The target is ParE, a plasmid stabilization system protein from Myxococcia, possibly one domain of a longer chain; ParE proteins are best known as the toxin half of toxin–antitoxin pairs.

Target sequence: MIHLELHPGAAQEVDAIIDWYEDQREGLGAEFLAQLRRDLQSITENPRTNPPWPGARTRALDVRRFIMERFPFVLPYVMREDLVVVLAIAHVRRRPGYWLERAKPPRRR

The site combined a strand near the start of the target, His3 to Leu6, with two helical stretches, one running from Ala11 to Asp19 and the other from Leu33 to Thr44. Leu4, Val14, Ile18, Leu33 and Leu40 offered greasy surface. Charge lay around it: Glu5, Asp15 and Asp19 were acidic, Arg37 basic.

The binder was a nanobody, numbered here sequentially along its chain rather than by an antibody scheme.

Starting binder sequence: DVQLVESGGGLVQPGGSLRLSCAASGRLFGLHGMGWFRQAPGKAREFVVAIEFNDTTHDAVSLEGRFTISRDNAKNTVYLQINSLRPEDTAVYYCASSIRMTLPDEDSEDEYDYWGQGTLVTVSS

Predicted starting complex, target first:
């Protein structure tokens, strides 16, 4: 019914974040990944209830945001029919909207 | 890239049970959809079961619930429990992985991006 994918940039960010947390403390990357899975499931259950990302460009693209539990990341995402595309795993201190280019339809194959 | 290695195949009596394992490389395993397929001699490879990132499962109706998929994200491993084995279950069993987290077309081989080499299960007659 509702399908989910990560933009390739978001997938790369997950891998990098896991590596960073494992360097800080063994097992912390696994904790991050477990929390990310729970939050991604929450998005798929109610994708239209999360608030829009503020700003004219992000509202025009219908970008929504999910604030990650426990870890300092925000998940901007868009919906395309019954598909949710998560654009980034964005650290709260990173420049907002660096992922906006990802909101355009992806080149699939 | 993801590498998948199946194990646990072998010779088993009818009515028996067998548990196959599929060890996956890479830390993104817990975000991938996973599936099991099988290929009997002289037949096309066919879908058996699949599991999505959130542990939602799908199984082939024709297999009557005898096949159960599960996963252990701490070990990067997917399991296939096969119960009430029949001679027609003799096949090479393949583990497959999709970079998509959900599996909109779970029974299509095109949904899966990485494949193991397979493990042979033989059910004696």
């Amino acid at each position: 019914m509702i399908h989910l994918e990560l933009h390739p940039g978001a997938a790369q960010e997950v891998d990098a974040i896991i590596d960073w947390y494992e360097d800080q403390r063994e097992g912390l990357g696994a904790e991050f990944l477990a929390q990310l899975r729970r939050d991604l499931q929450s998005i798929t259950e109610n994708p239209r209830t999360n608030p829009p990302w503020p700003g004219a460009r992000t509202r025009a693209l219908d970008v929504r945001r999910f604030i990650m539990e426990r870890f300092p990341f925000v998940l901007p995402y868009v919906m395309r029919e019954d598909l949710v595309v998560v654009l980034a795993i964005a650290h709260v201190r990173r420049r907002p909207g660096y992922w906006l280019e990802r909101a355009k339809p992806p080149r699939r194959r | 890239d993801v590498q998948l290695v199946e194990s646990g195949g072998g010779l088993v009596q009818p009515g028996g049970s067998l548990r196959l394992s599929c060890a996956a490389s890479g830390r993104l395993f817990g975000l991938h959809g996973m599936g099991w397929f099988r290929q009997a001699p002289g037949k096309a490879r066919e879908f058996v079961v699949a599991i999505e990132f959130n542990d939602t499962t799908h199984d082939a109706v024709s297999l009557e619930g005898r096949f159960t998929i599960s996963r252990d994200n701490a070990k990067n491993t997917v399991y296939l429990q096969i119960n009430s084995l029949r001679p027609e279950d003799t096949a090479v069993y393949y583990c497959a992985s999709s970079i998509r987290m959900t599996l909109p077309d779970e029974d299509s081989e095109d949904e899966y991006d990485y494949w193991g080499q397979g493990t042979l299960v033989t059910v004696s007659s």

Its first loop (CDR1) placed Arg27 on the target's Ile18 and in a salt bridge with Asp19, Leu28 on Val14, and Leu31 on Val14 and Leu33. In the second loop (CDR2), Phe53 covered Leu4, Leu40 and Gln41, and Asn54 also touched Gln41. In the third loop (CDR3), Arg100 paired with Glu5 despite having the like-charged Arg108 close by, Met101 sat on Leu4, Leu6 and Leu40, Thr102 hydrogen-bonded to His3 and to the backbone of Leu4, and Pro104 rested on His3.

All structures and outcomes here are computed, not measured, and experiments might show different binding effects.

## Design 1: N54V and R100Q

The swaps N54V in CDR2 and R100Q in CDR3 were made together, and the pair scored far below the starting design, which stayed the running best. Before the change, the binder's Asn54 touched the target's Gln41, and Arg100 made a salt bridge with Glu5. The model could not place the altered complex with confidence, so the new contacts are unknown. Glutamine is neutral and cannot replace arginine's charge opposite Glu5, which may account for part of the predicted loss. How much belonged to N54V cannot be told.

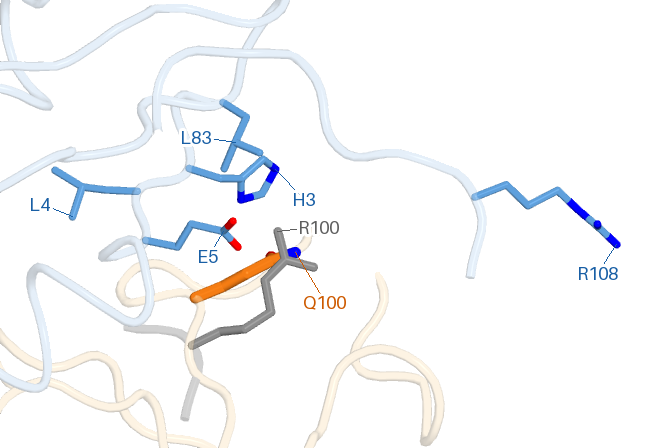
R100Q in close-up, with the old side chain in gray, the new one in orange and the target's His3, Leu4, Glu5, Leu83 and Arg108 in blue. The close-ups each come from a single predicted structure, whose polar contacts are dashed; the text counts only contacts that most of the models share.

## Design 2: G30V and F53Y

G30V in CDR1 was paired with F53Y in CDR2. The calculation disfavored the combination, and the running best was unchanged. The binder's Gly30 had made only slight contact with the target's Arg37, while Phe53 lay across Leu4, Leu40 and Gln41. No trustworthy placement came back for Val30 or Tyr53. Tyrosine keeps the aromatic ring but adds a polar hydroxyl, which may suit the leucines less well. The valine arrived at the same time, so the blame cannot be assigned.

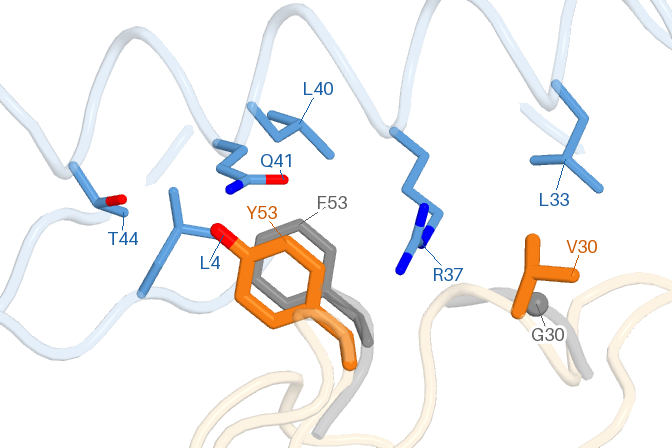
F53Y and G30V in close-up, with the target's Leu4, Leu33, Arg37, Leu40, Gln41 and Thr44.

## Design 3: G30Y and F53K

The same two positions were changed again, this time with G30Y and F53K, and the result was predicted to bind far worse than the running best, which was kept. Phe53 had supplied aromatic surface to the target's Leu4 and Leu40. Lysine offers a flexible chain ending in a positive charge, probably a poor match for leucines, with the like-charged Arg37 also in this region. The modelled pose was again unreliable, and the large tyrosine at position 30 could have contributed.

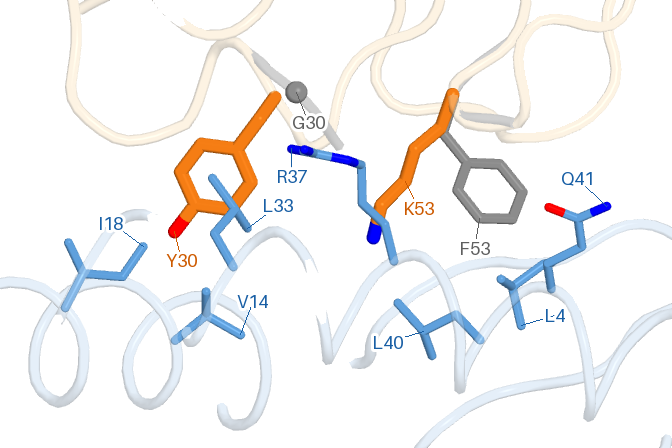
F53K and G30Y in close-up, laid onto the earlier design's pose, with the target's Leu4, Val14, Ile18, Leu33, Arg37, Leu40 and Gln41.

## Design 4: H32L and T102N

H32L in CDR1 and T102N in CDR3 went in together, and the predicted effect was negative. The running best still stood. The binder's His32 had no lasting contact with the target. Thr102 was much busier: it packed on His3 and Leu4 and hydrogen-bonded to His3 and to the backbone of Leu4. Asparagine can also hydrogen-bond, but it differs from threonine in size and shape, so it may not have kept that arrangement. The uncertain pose leaves this open, as does the accompanying leucine.

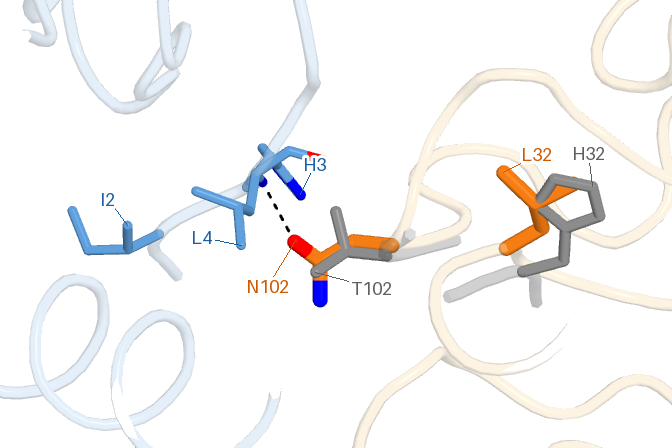
T102N and H32L in close-up, with the target's Ile2, His3 and Leu4.

## Design 5: F53N

F53N was a single swap in CDR2, and it scored far below the running best, which carried on unaltered. Here the predicted loss could be tied to one residue. The binder's Phe53 had covered the target's Leu4, Leu40 and Gln41. Asparagine is smaller and polar, and has no ring, so it probably gave up most of that greasy contact. The model did not settle on a dependable position for it.

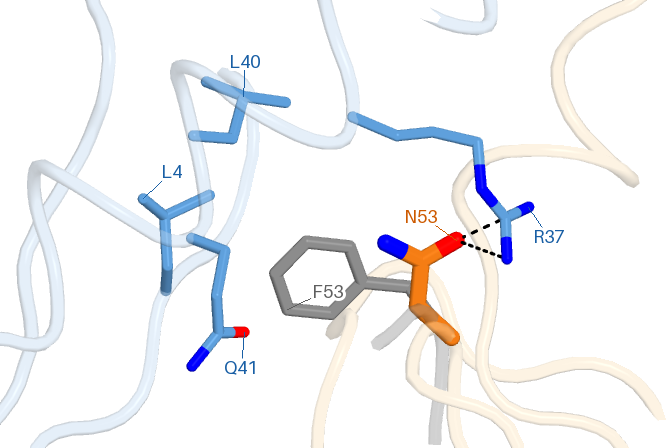
F53N in close-up, with the target's Leu4, Arg37, Leu40 and Gln41.

## Design 6: L28Y

With L28Y, a lone swap in CDR1, the design was predicted to bind worse, and the running best was retained. Leu28 had packed on the target's Val14. Tyr28 made only glancing contact with Asp15 and Ile18 instead, and over in CDR3 Thr102 lost its hydrogen bond to His3. The bulkier, partly polar tyrosine seems not to have filled leucine's place beside Val14.

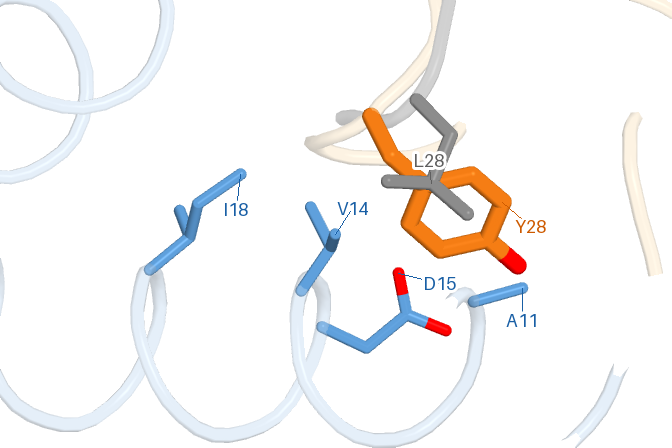
L28Y in close-up, with the target's Ala11, Val14, Asp15 and Ile18.

## Design 7: N54Y

N54Y, alone in CDR2, fell below the running best, so the earlier binder remained in use. Asn54 had made a modest contact with the target's Gln41. A tyrosine there is far larger, and its bulk may have been hard to accommodate next to Phe53. That is only a guess, because the modelled complex was too uncertain to show where the new ring went.

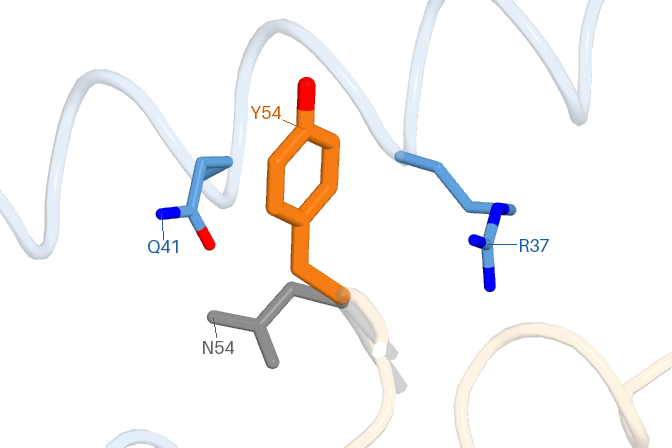
N54Y in close-up, with the target's Arg37 and Gln41.

## Design 8: G30S and F53W

G30S in CDR1 and F53W in CDR2 were introduced as a pair. The calculation favored the result, and both swaps were carried forward in a new running best. Ser30 now packed on the target's Arg37 and hydrogen-bonded to it through its own backbone. Trp53 touched Arg37, Leu40 and Gln41, and its backbone also hydrogen-bonded to Arg37. Met101 gained a backbone hydrogen bond to Glu5.

There were costs: position 53 no longer touched Leu4, Leu31 lost Val14, Asn54 lost Gln41, and Met101 lost Leu40. Tryptophan's larger aromatic surface may have helped to outweigh them, but the two swaps were never separated.

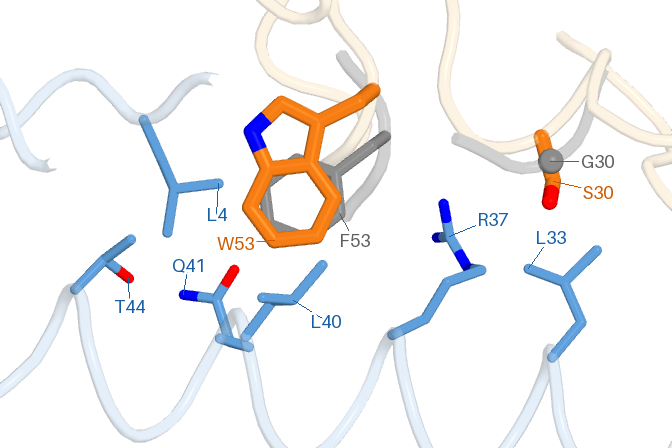
F53W and G30S in close-up, with the target's Leu4, Leu33, Arg37, Leu40, Gln41 and Thr44.

## Design 9: R27H

R27H, a single swap in CDR1, scored above the running best and replaced it. In the previous design, Arg27 had formed salt bridges with the target's Asp15 and Asp19 while packing on Ile18. His27 kept the contact with Ile18 and hydrogen-bonded to Asp19. Elsewhere, Trp53 and Thr102 both picked up contact with Leu4.

Giving up two salt bridges for a predicted gain is surprising, and the contacts do not fully explain it. Perhaps the smaller histidine suited a spot where grease and acid meet.

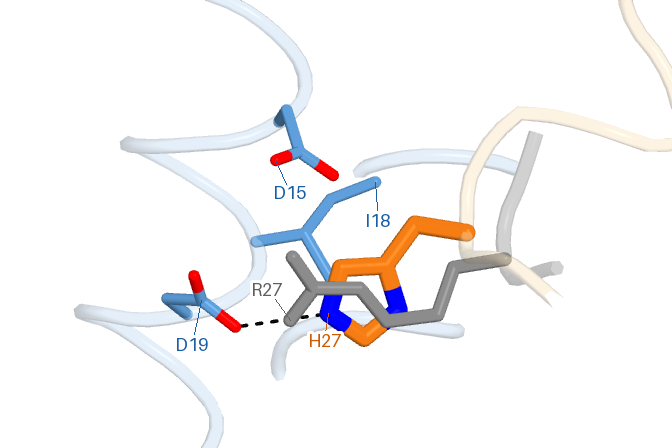
R27H in close-up, with the target's Asp15, Ile18 and Asp19.

## Design 10: H27R and M101I

H27R, which restored the original arginine in CDR1, was combined with M101I in CDR3. This design was predicted to bind far worse, and the histidine version stayed the running best. His27 had packed on the target's Ile18 and hydrogen-bonded to Asp19, while Met101 had packed on Leu4, Glu5 and Leu6. No firm pose emerged for either replacement.

The return to arginine fits the previous result, in which histidine was preferred. Isoleucine is also greasy but is shorter and stiffer than methionine, so it may have reached the strand less well. The two effects cannot be split.

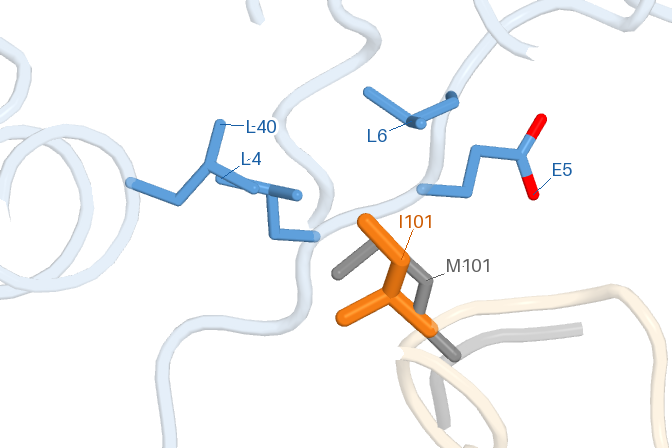
M101I in close-up, with the target's Leu4, Glu5, Leu6 and Leu40.

## Design 11: L28S

L28S, on its own in CDR1, brought a large predicted loss, and the running best held. Leu28 had by now settled on both Ala11 and Val14 of the target. Ser28 kept Val14, lost Ala11 and gained a backbone hydrogen bond to Asp15.

Other contacts moved both ways. His27 gained a backbone hydrogen bond to Asp15, and Leu31 reached Leu6 and Val14, but Ser30 lost its packing on Arg37 and Thr102 lost Leu4. Serine is small and polar, so the missing greasy surface probably mattered more than the added contacts.

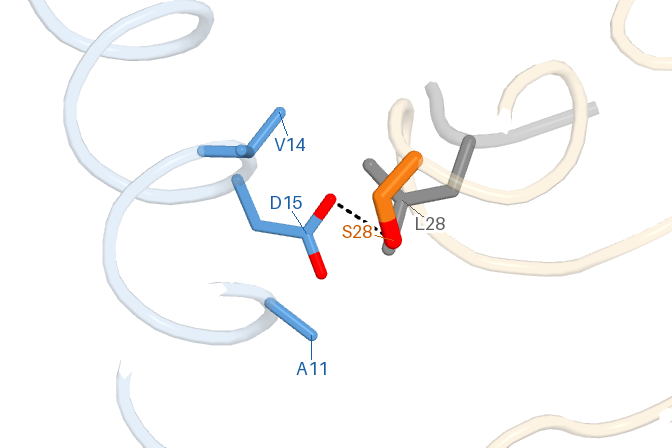
L28S in close-up, with the target's Ala11, Val14 and Asp15.

## Design 12: L28T

L28T tested the same position alone, and the calculation disfavored it just as heavily, leaving the running best in place. Thr28 still touched the target's Val14 but not Ala11, and Met101 lost its contact with Glu5. Threonine has one more methyl group than serine, yet it is still smaller and more polar than leucine. It likely covered too little of this greasy patch.

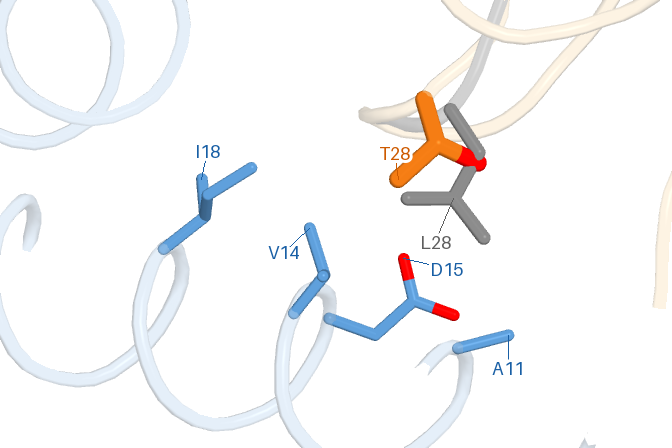
L28T in close-up, with the target's Ala11, Val14, Asp15 and Ile18.

## Design 13: L28F and R100H

L28F in CDR1 was joined by R100H in CDR3, and the pair scored below the running best, which did not change. Phe28 kept the contacts with the target's Ala11 and Val14 and added Asp15. His100 packed on Glu5 but no longer formed the salt bridge that Arg100 had made. Asp55 gained a salt bridge with Arg37, while Thr102 lost Leu4.

The weakened charge pairing at Glu5 is a plausible reason for the predicted loss. Phenylalanine's greater bulk could also have played a part.

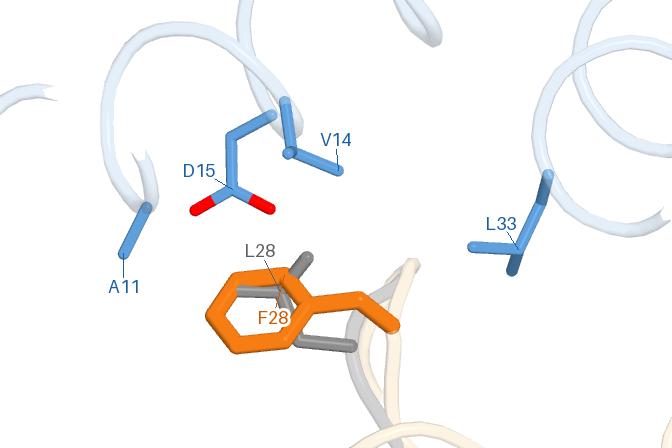
L28F in close-up, with the target's Ala11, Val14, Asp15 and Leu33.

## Design 14: W53N and N54Q

W53N and N54Q altered neighboring residues in CDR2, and the design was predicted to bind far worse than the running best, which was kept. Trp53 had been touching the target's Leu4, Arg37, Leu40 and Gln41, with a backbone hydrogen bond to Arg37. Asn54 had only brushed Gln41. The new complex could not be positioned reliably. Replacing a large aromatic with a small polar residue is the likelier source of trouble, in keeping with F53N, though N54Q was not tried alone.

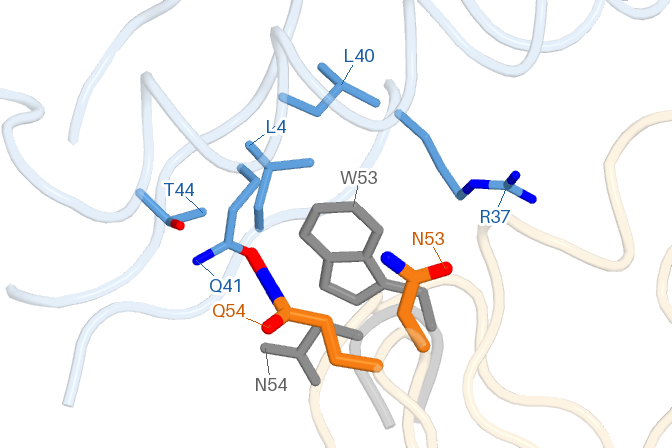
W53N and N54Q in close-up, with the target's Leu4, Arg37, Leu40, Gln41 and Thr44.

## Design 15: W53Y and N54Y

W53Y and N54Y put two tyrosines side by side in CDR2. The predicted effect was strongly negative, and the running best survived. Tyrosine at 53 is aromatic but smaller than tryptophan and carries a hydroxyl, so it may have covered the target's Leu4 and Leu40 less fully. Tyrosine at 54 had already been disfavored alone, before tryptophan was present. The pose was too unsure to show which change mattered more.

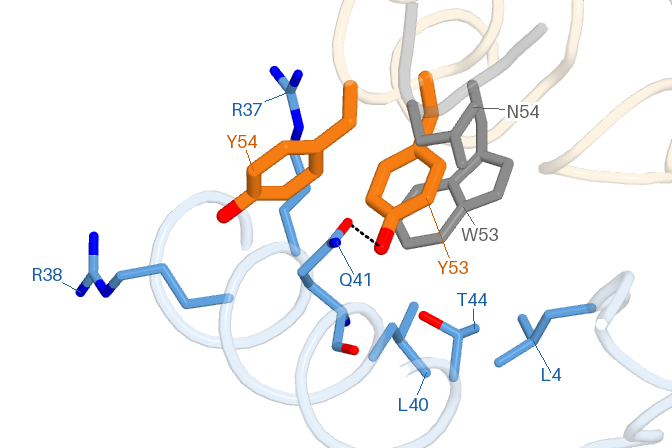
W53Y and N54Y in close-up, with the target's Leu4, Arg37, Arg38, Leu40, Gln41 and Thr44.

## Design 16: M101P and P104R

M101P and P104R, both in CDR3, were swapped in together. The design was predicted to bind better than the running best and took its place. Pro101 kept packing on the target's Leu4 but gave up Met101's contacts with Glu5 and Leu6. Pro104 had no steady contact in the previous design, whereas Arg104 formed a salt bridge with Glu5. That new pairing of opposite charges is a reasonable explanation for the gain, but the proline's share is unknown.

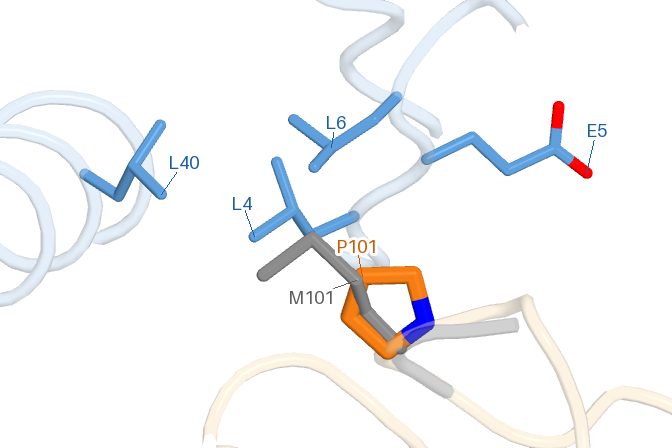
M101P in close-up, with the target's Leu4, Glu5, Leu6 and Leu40.

## The final design

The last running best was the overall best, carrying R27H, G30S, F53W, M101P and P104R. It scored far above the starting design, and its interface was modelled with confidence.

Final binder sequence: DVQLVESGGGLVQPGGSLRLSCAASGHLFSLHGMGWFRQAPGKAREFVVAIEWNDTTHDAVSLEGRFTISRDNAKNTVYLQINSLRPEDTAVYYCASSIRPTLRDEDSEDEYDYWGQGTLVTVSS

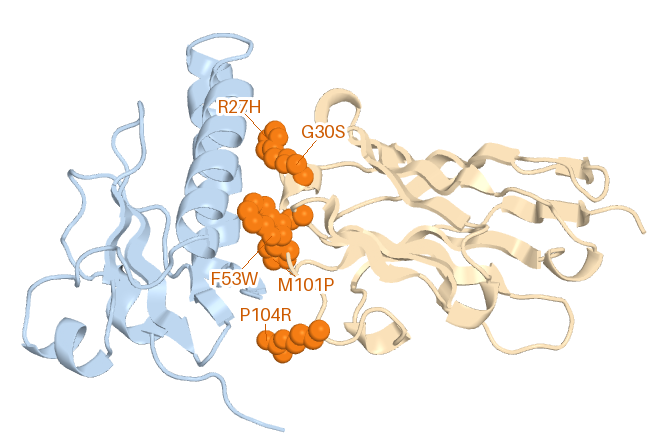
The whole final complex, with the target in pale blue, the binder in pale orange and the side chains that differ from the start as orange spheres.

## What this target wants from a binder

The predictions favor a large aromatic at position 53, set against the target's Leu4, Arg37, Leu40 and Gln41. Tryptophan did best there, in company with G30S. Asparagine was heavily disfavored alone, and tyrosine and lysine did poorly in pairs.

Position 28 favors leucine, against Ala11 and Val14. Serine, threonine and tyrosine each lost ground alone, and phenylalanine did so alongside R100H. At position 27, histidine was preferred to arginine near Ile18 and Asp19, so more charge was not automatically better.

Glu5 appears to reward positive charge from CDR3. Arg104 came with a predicted gain, and both designs that replaced Arg100 lost ground, though every one of these tests included a second swap. Thr102 is worth keeping for its bonds to the strand, with the caution that T102N was tried only with H32L.

The predictions advise against small or polar replacements on the leucine-rich surface, and against changing Asn54: tyrosine failed there alone, and valine and glutamine failed in pairs. Serine at 30 and proline at 101 belong to the best design, but their separate contributions remain untested.